Scientist: What surface does this nanobody cover on its target, an SCP domain-containing protein from a Candidatus Woesearchaeota archaeon?

Target: MAFYDSDKHLIPIMMQLIAENVGEKTYDFELARECSRHAVRMSHIGECFSSDAFSFIGVPENVLSEIIFDGDFVGTAEKIVERLLSSPKHRNKIEQYPIIGIGTSVGYGLCGETRLYVVQRFRC

Starting nanobody: QVQLVESGGGLVQAGGSLRLSCAASGFTLSEHSTYWYRQAPGKEREWVAAIYLLRKTIEYADSVKGRFTISRDNAKNTVYLQMNSLKPEDTAVYYCYVVSAEDYWGQGTQVTVSA

Modelled complex:
Amino acid sequence: MAFYDSDKHLIPIMMQLIAENVGEKTYDFELARECSRHAVRMSHIGECFSSDAFSFIGVPENVLSEIIFDGDFVGTAEKIVERLLSSPKHRNKIEQYPIIGIGTSVGYGLCGETRLYVVQRFRC
Amino acid sequence: QVQLVESGGGLVQAGGSLRLSCAASGFTLSEHSTYWYRQAPGKEREWVAAIYLLRKTIEYADSVKGRFTISRDNAKNTVYLQMNSLKPEDTAVYYCYVVSAEDYWGQGTQVTVSA
């Protein structure tokens, strides 16, 4: 059967939505690589949790996961951004920092549902 | 208290039409993306249609394009799904869903399309 496109194609969509609704951000590939490592960890465990639970990362971070429904893969990117912007603690980080990295991973949640795991990290 | 209530489901013959409603209380629908999903017996829940907040667009699953129309009445704080040219394969429980910091699901309304 069909394989979904890489979840990495959703990152440019998320960046575009952030730019249009908050403001342009500079993308940092080193932060993104670190975000990807943590997103993979969350997707393997099947839970969403802060990097601070394992190490002191020294930068602001948002972590989130979202269920992927069949036929709604691109819409999952919009749900992620909308959910982040609807939460003051997450939105404030997106608004405050000019530099962002994003990492994603697809995995299964605790109930076996397919989920997209997302990590954002920021700096000045 | 936040609530989503679907209505308008029922039994209809193939080729017929139904209009589903999703009335919201406790928040303003126009400030959120609103989705219709459906779930047939023994199947996983699938996306049907959405009004997207951030992209400011309306999209449909391929299986319903041209037959279903999603709309919103802001004065009534209600989202609709107009379903035309119904087929037996449209038989399902239809759910309204709103994205926020949390998930808000309606309890669902049954649509049954007989041959």

Colleague: Mainly a helix bearing target E78, K79, E82 and R83, plus helical L17, strand residue E66 and a loop with F69 and D72. Numbering is sequential along each chain, with no antibody scheme. All structures and binding outcomes here are computed, not measured.

Scientist: With the start as incumbent, how would you classify the effect of V99→E?

Colleague: Predicted binding is greatly decreased. Valine in CDR3 rests against target K79, E82 and R83, and glutamate yields no reliable complex. This spot probably needs a nonpolar side chain.

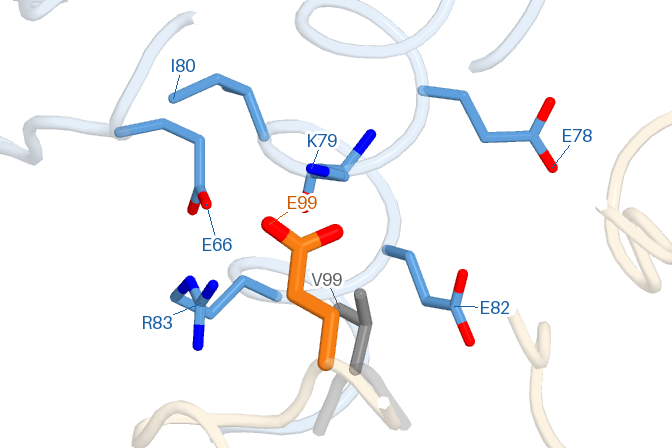
V99→E overlaid on the earlier pose near K79, E82 and R83, with the old side chain gray, the new orange and target residues blue. The close-ups each come from a single predicted structure, whose polar contacts are dashed; only those that persist from model to model count as bonds in the text.

Scientist: Suppose we introduce R55→E and S100→Y. What happens?

Colleague: Predicted binding falls sharply, and the placement becomes uncertain. CDR2's R55 forms a salt bridge with target E78, which glutamate might repel. CDR3's S100 bonds to target R83 through its backbone. Either swap could be responsible.

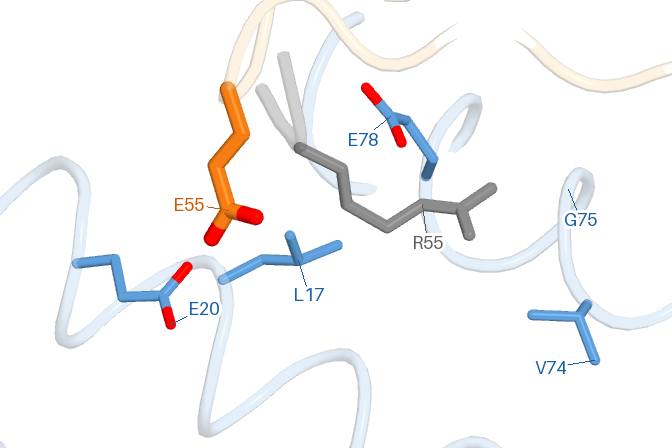
R55→E overlaid on the earlier pose near target L17 and E78.

Scientist: Do Y35→M, L53→D and S100→A do anything?

Colleague: Yes, they greatly weaken predicted binding, leaving no dependable model. CDR1's Y35 lies against target K79, and CDR2's L53 against target E82. Aspartate beside that acid looks unfavorable, but isn't tested alone.

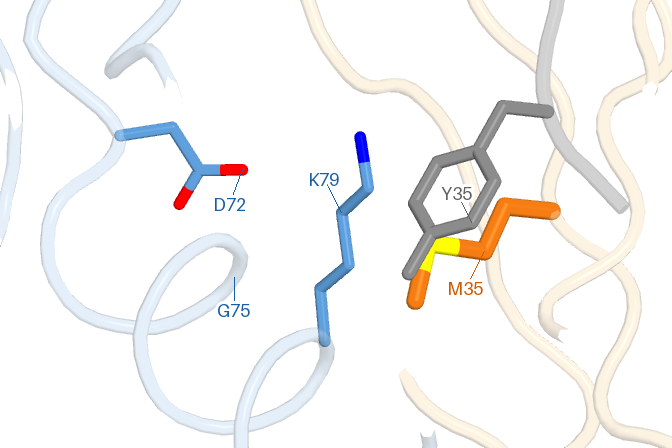
Y35→M near target D72, G75 and K79.

Scientist: How would you classify Y97→H?

Colleague: Essentially unchanged, by prediction, so the incumbent stays. This CDR3 tyrosine touches target K79 and hydrogen-bonds to R83, whereas histidine only grazes K79. Binder V99 and S100 also lose contacts, yet the tyrosine seems dispensable.

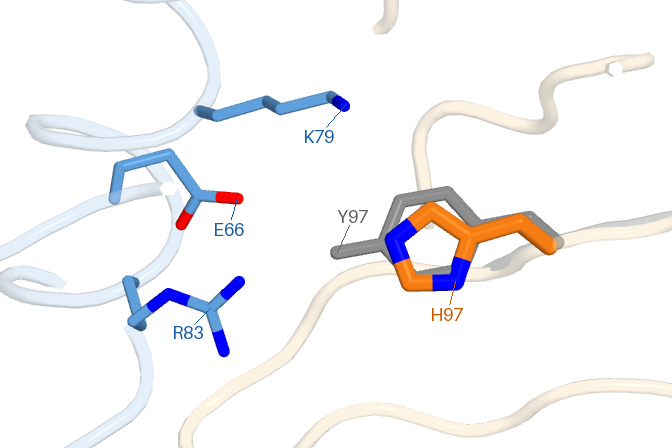
Y97→H near target E66, K79 and R83.

Scientist: And if we introduce Y97→E?

Colleague: Predicted binding increases, making this the incumbent. Glutamate forms salt bridges with target K79 and R83, apparently outweighing the nearby negative charge of target E66. Binder Y35, E102 and D103 gain contacts too.

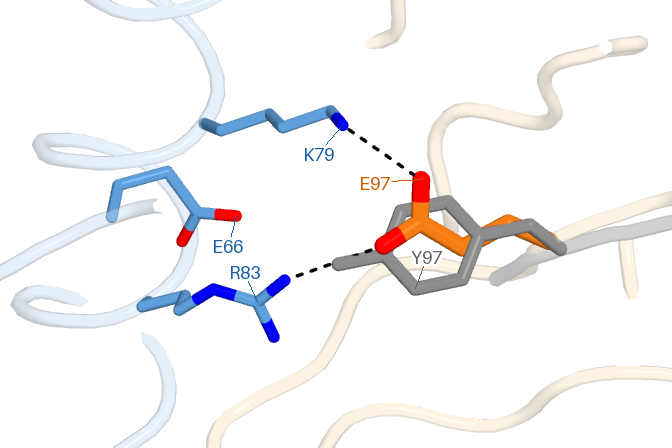
Y97→E near target E66, K79 and R83.

Scientist: Do Y52→R and R55→M make any difference?

Colleague: Yes, they strengthen predicted binding, and both carry forward. In CDR2, Y52 lies against target G75 and E78; arginine keeps the E78 contact and forms a salt bridge with D72. Methionine retains position 55's contact with target L17 and adds V74 and a backbone bond to E78. Charge pairing and nonpolar contact may both help, despite lost framework hydrogen bonds.

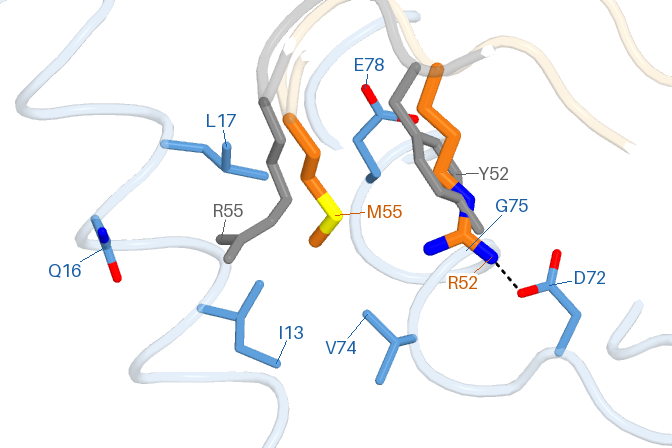
Y52→R and R55→M near target L17, D72, V74 and E78.

Scientist: Where do Y35→D and M55→K fall?

Colleague: Predicted binding is decreased. Aspartate gives up tyrosine's contact with target K79 and sits near the like-charged D72. Lysine keeps target E78 but loses L17 and V74. Either could plausibly hurt.

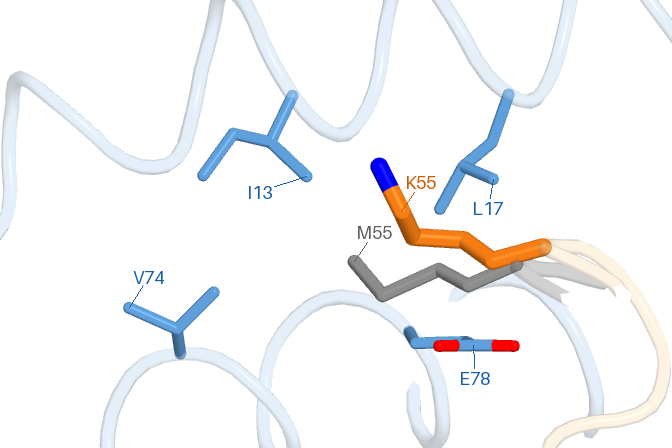
M55→K near target L17, V74 and E78.

Scientist: Say we make S33→G and S100→I. What happens?

Colleague: Expected binding decreases. Glycine in CDR1 loses serine's side-chain hydrogen bond to target E82 but keeps the backbone one. Isoleucine preserves the backbone bond to target R83, while binder E102 loses its own. The contacts don't single out a cause.

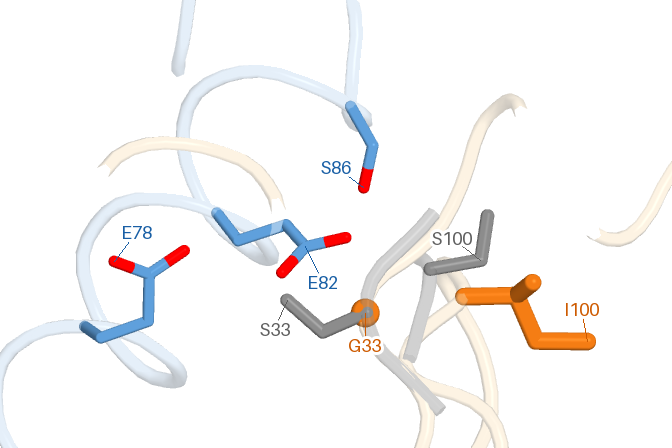
S33→G and S100→I near target E78, E82 and S86.

Scientist: Does combining S33→G, L53→K and V99→I do anything?

Colleague: Yes, it strengthens predicted binding, and this design becomes the incumbent. Glycine again keeps only its backbone bond. Lysine stays against target E82 and regains the starting design's backbone bond to E78. Isoleucine touches the same residues as valine, and binder L54 now reaches target L85. A snugger fit is plausible, though no swap earns the credit alone.

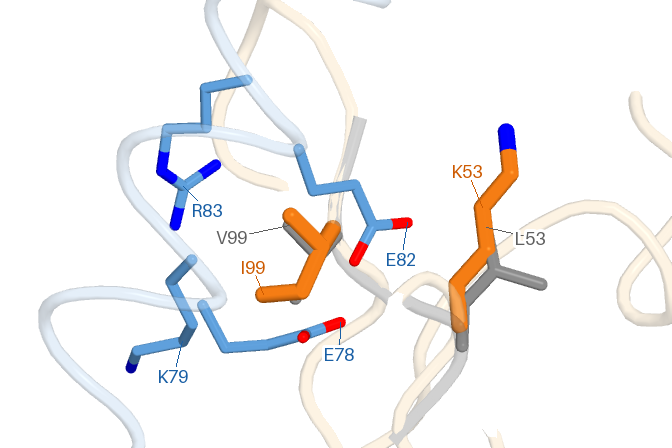
V99→I and L53→K near target E78, K79, E82 and R83.

Scientist: How would you class G33→S, Y35→W and R52→F?

Colleague: Predicted binding is greatly decreased. Serine adds hydrogen bonds to target E78 and E82, and both new rings touch G75. But the salt bridge to target D72 disappears, as do framework contacts from W47 to target G71 and W105 to target F69. The rings may displace the binder from that loop.

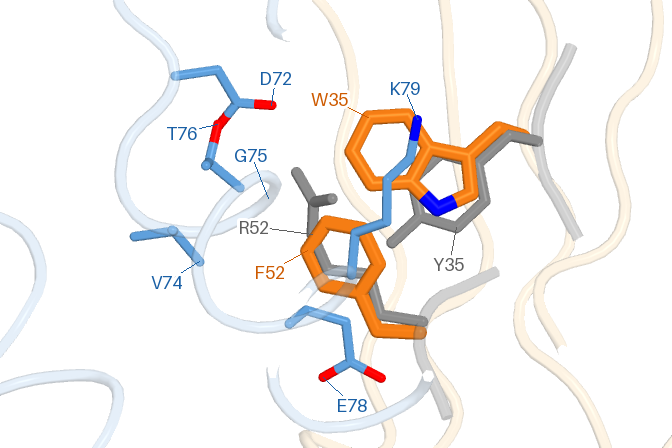
Y35→W and R52→F near target D72, G75, E78 and K79.

Scientist: What if we introduce G33→K, R52→Q and L54→M?

Colleague: Predicted binding drops steeply, with no trustworthy arrangement. Glutamine cannot replace arginine's salt bridge to target D72. Methionine may also fit poorly where CDR2's L54 nestles among target L17, V81 and L85.

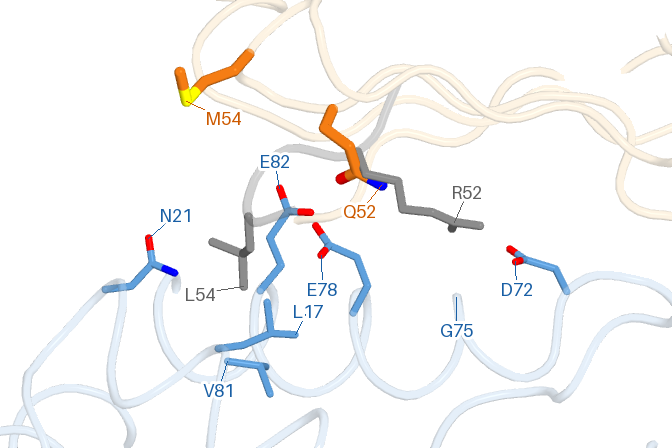
L54→M and R52→Q overlaid on the earlier pose near target L17, D72 and V81.

Scientist: Do G33→V, E97→W and D103→N change anything?

Colleague: Yes, they severely weaken predicted binding, and the complex is unresolved. The CDR3 swaps remove the acids paired with target K79 and R83, a likely cost, though valine might also crowd target E82.

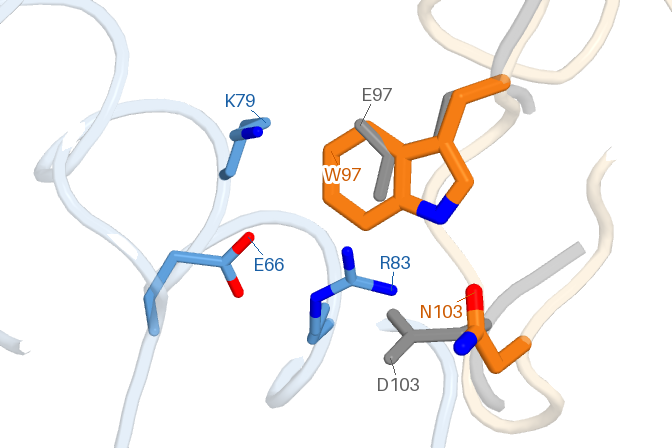
E97→W and D103→N overlaid on the earlier pose near target E66, K79 and R83.

Scientist: Your verdict on G33→S, L54→R and S100→G?

Colleague: Greatly decreased predicted binding, without a credible placement. Arginine brings charge to leucine's largely nonpolar site, and glycine may loosen the backbone that bonds to target R83. Their effects can't be separated.

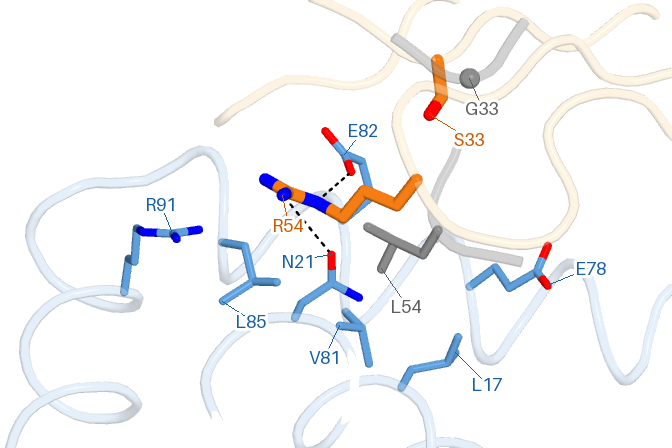
L54→R and G33→S near target L17, V81, E82 and L85.

Scientist: Suppose we make G33→S, I99→Y and D103→A.

Colleague: Predicted binding falls a long way. Serine regains its bond to target E82, and tyrosine hydrogen-bonds to E66 and R83 but leaves E82. Target R83 loses its salt bridges to binder positions 97 and 103 and its bond to S100. New polar contacts elsewhere apparently cannot compensate.

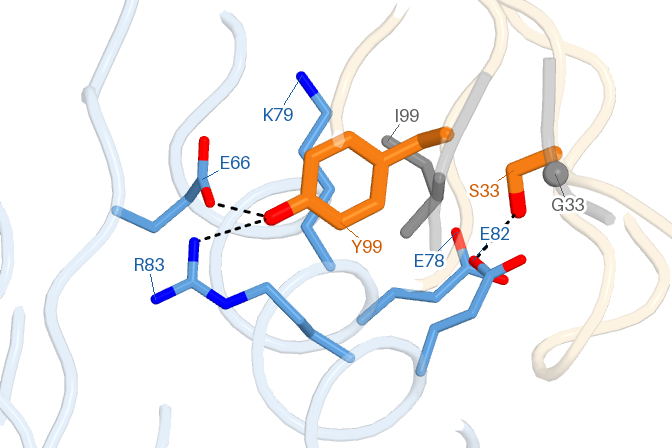
I99→Y and G33→S near target E66, K79, E82 and R83.

Scientist: Do E97→W and I99→R have any effect?

Colleague: Yes, predicted binding is much weaker, and the docking is uncertain. Facing target K79 and R83, the pair removes a negative charge and adds a positive one, probably spoiling the match.

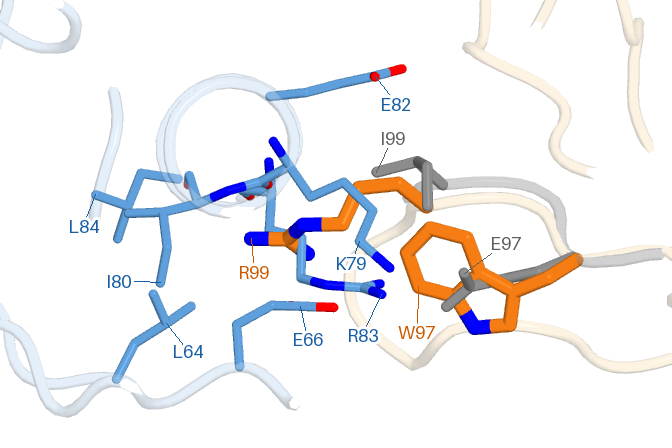
I99→R and E97→W overlaid on the earlier pose near target K79, E82 and R83.

Scientist: How does I99→R rate alone?

Colleague: Predicted binding is greatly decreased, again without a reliable complex, so this swap suffices to do the damage. Since glutamate also fares badly here, the site probably wants compact nonpolar contact with the stems of target K79, E82 and R83.

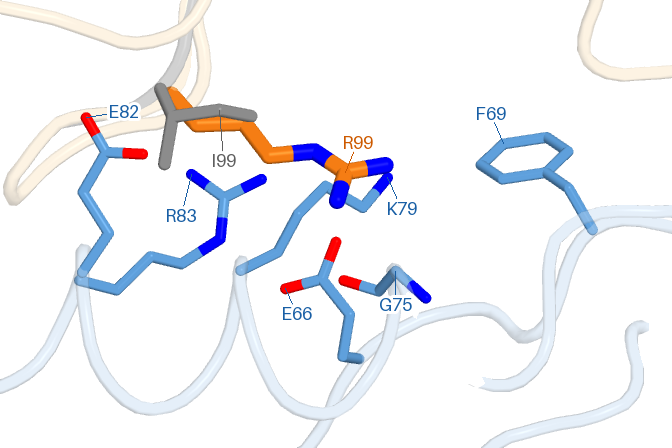
I99→R overlaid on the earlier pose near target K79, E82 and R83.

Scientist: What happens with G33→K, Y35→F and K53→R?

Colleague: Predicted binding drops heavily, and no convincing complex emerges. The swaps at 35 and 53 are conservative, so lysine crowding glycine's backbone bond to target E82 is a suspect, but an unconfirmed one.

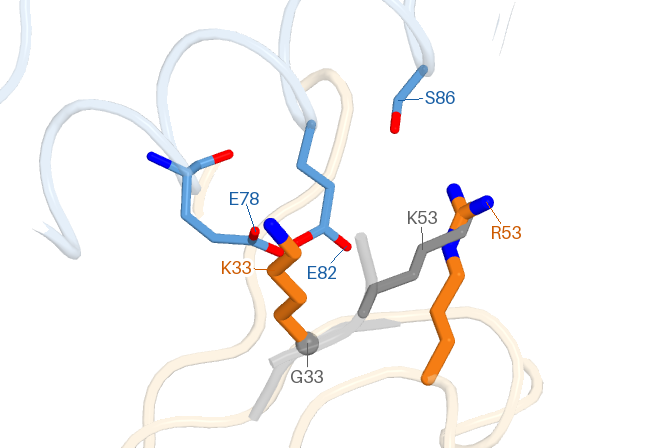
K53→R and G33→K overlaid on the earlier pose near target E78, E82 and S86.

Scientist: Do Y35→L and L54→M matter?

Colleague: Yes, they greatly weaken predicted binding, leaving the placement in doubt. Both new residues are hydrophobic, so shape may be the issue: tyrosine's ring against target K79, or leucine's branch among L17, V81 and L85.

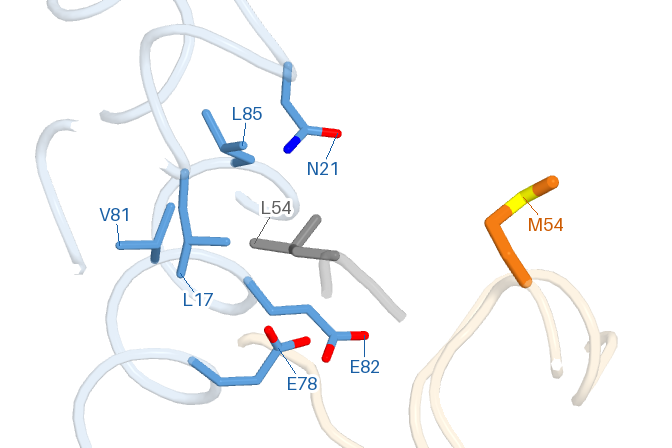
L54→M overlaid on the earlier pose near target L17, V81 and L85.

Scientist: Which design comes out best overall?

Colleague: The one carrying S33→G, Y52→R, L53→K, R55→M, Y97→E and V99→I. It has a confidently modelled interface and far better predicted binding than the start.

Final nanobody: QVQLVESGGGLVQAGGSLRLSCAASGFTLSEHGTYWYRQAPGKEREWVAAIRKLMKTIEYADSVKGRFTISRDNAKNTVYLQMNSLKPEDTAVYYCEVISAEDYWGQGTQVTVSA

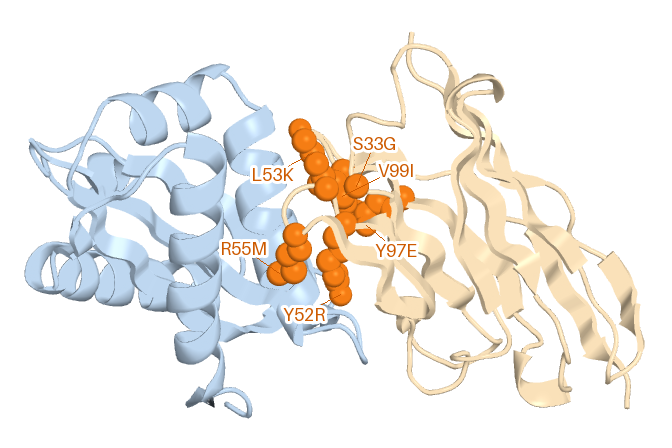
The final complex, with the target pale blue, the binder pale orange and side chains that differ from the start as orange spheres.

Scientist: So what does this target want from a binder?

Colleague: The predictions favor acids at binder 97 and 103 facing target K79 and R83, with a compact hydrophobic residue at 99. In CDR2 they favor arginine at 52 for target D72, lysine at 53 beside E82, and leucine at 54 and methionine at 55 toward L17. They also favor keeping position 33 small, Y35 against target K79, S100 by R83, and framework Y37, R45, W47 and W105 on the loop around target F69.

They argue against charge at 99 and, less certainly because those swaps come in groups, against replacing Y35 or L54, adding bulk at 33, or placing acids beside target D72, E78 and E82.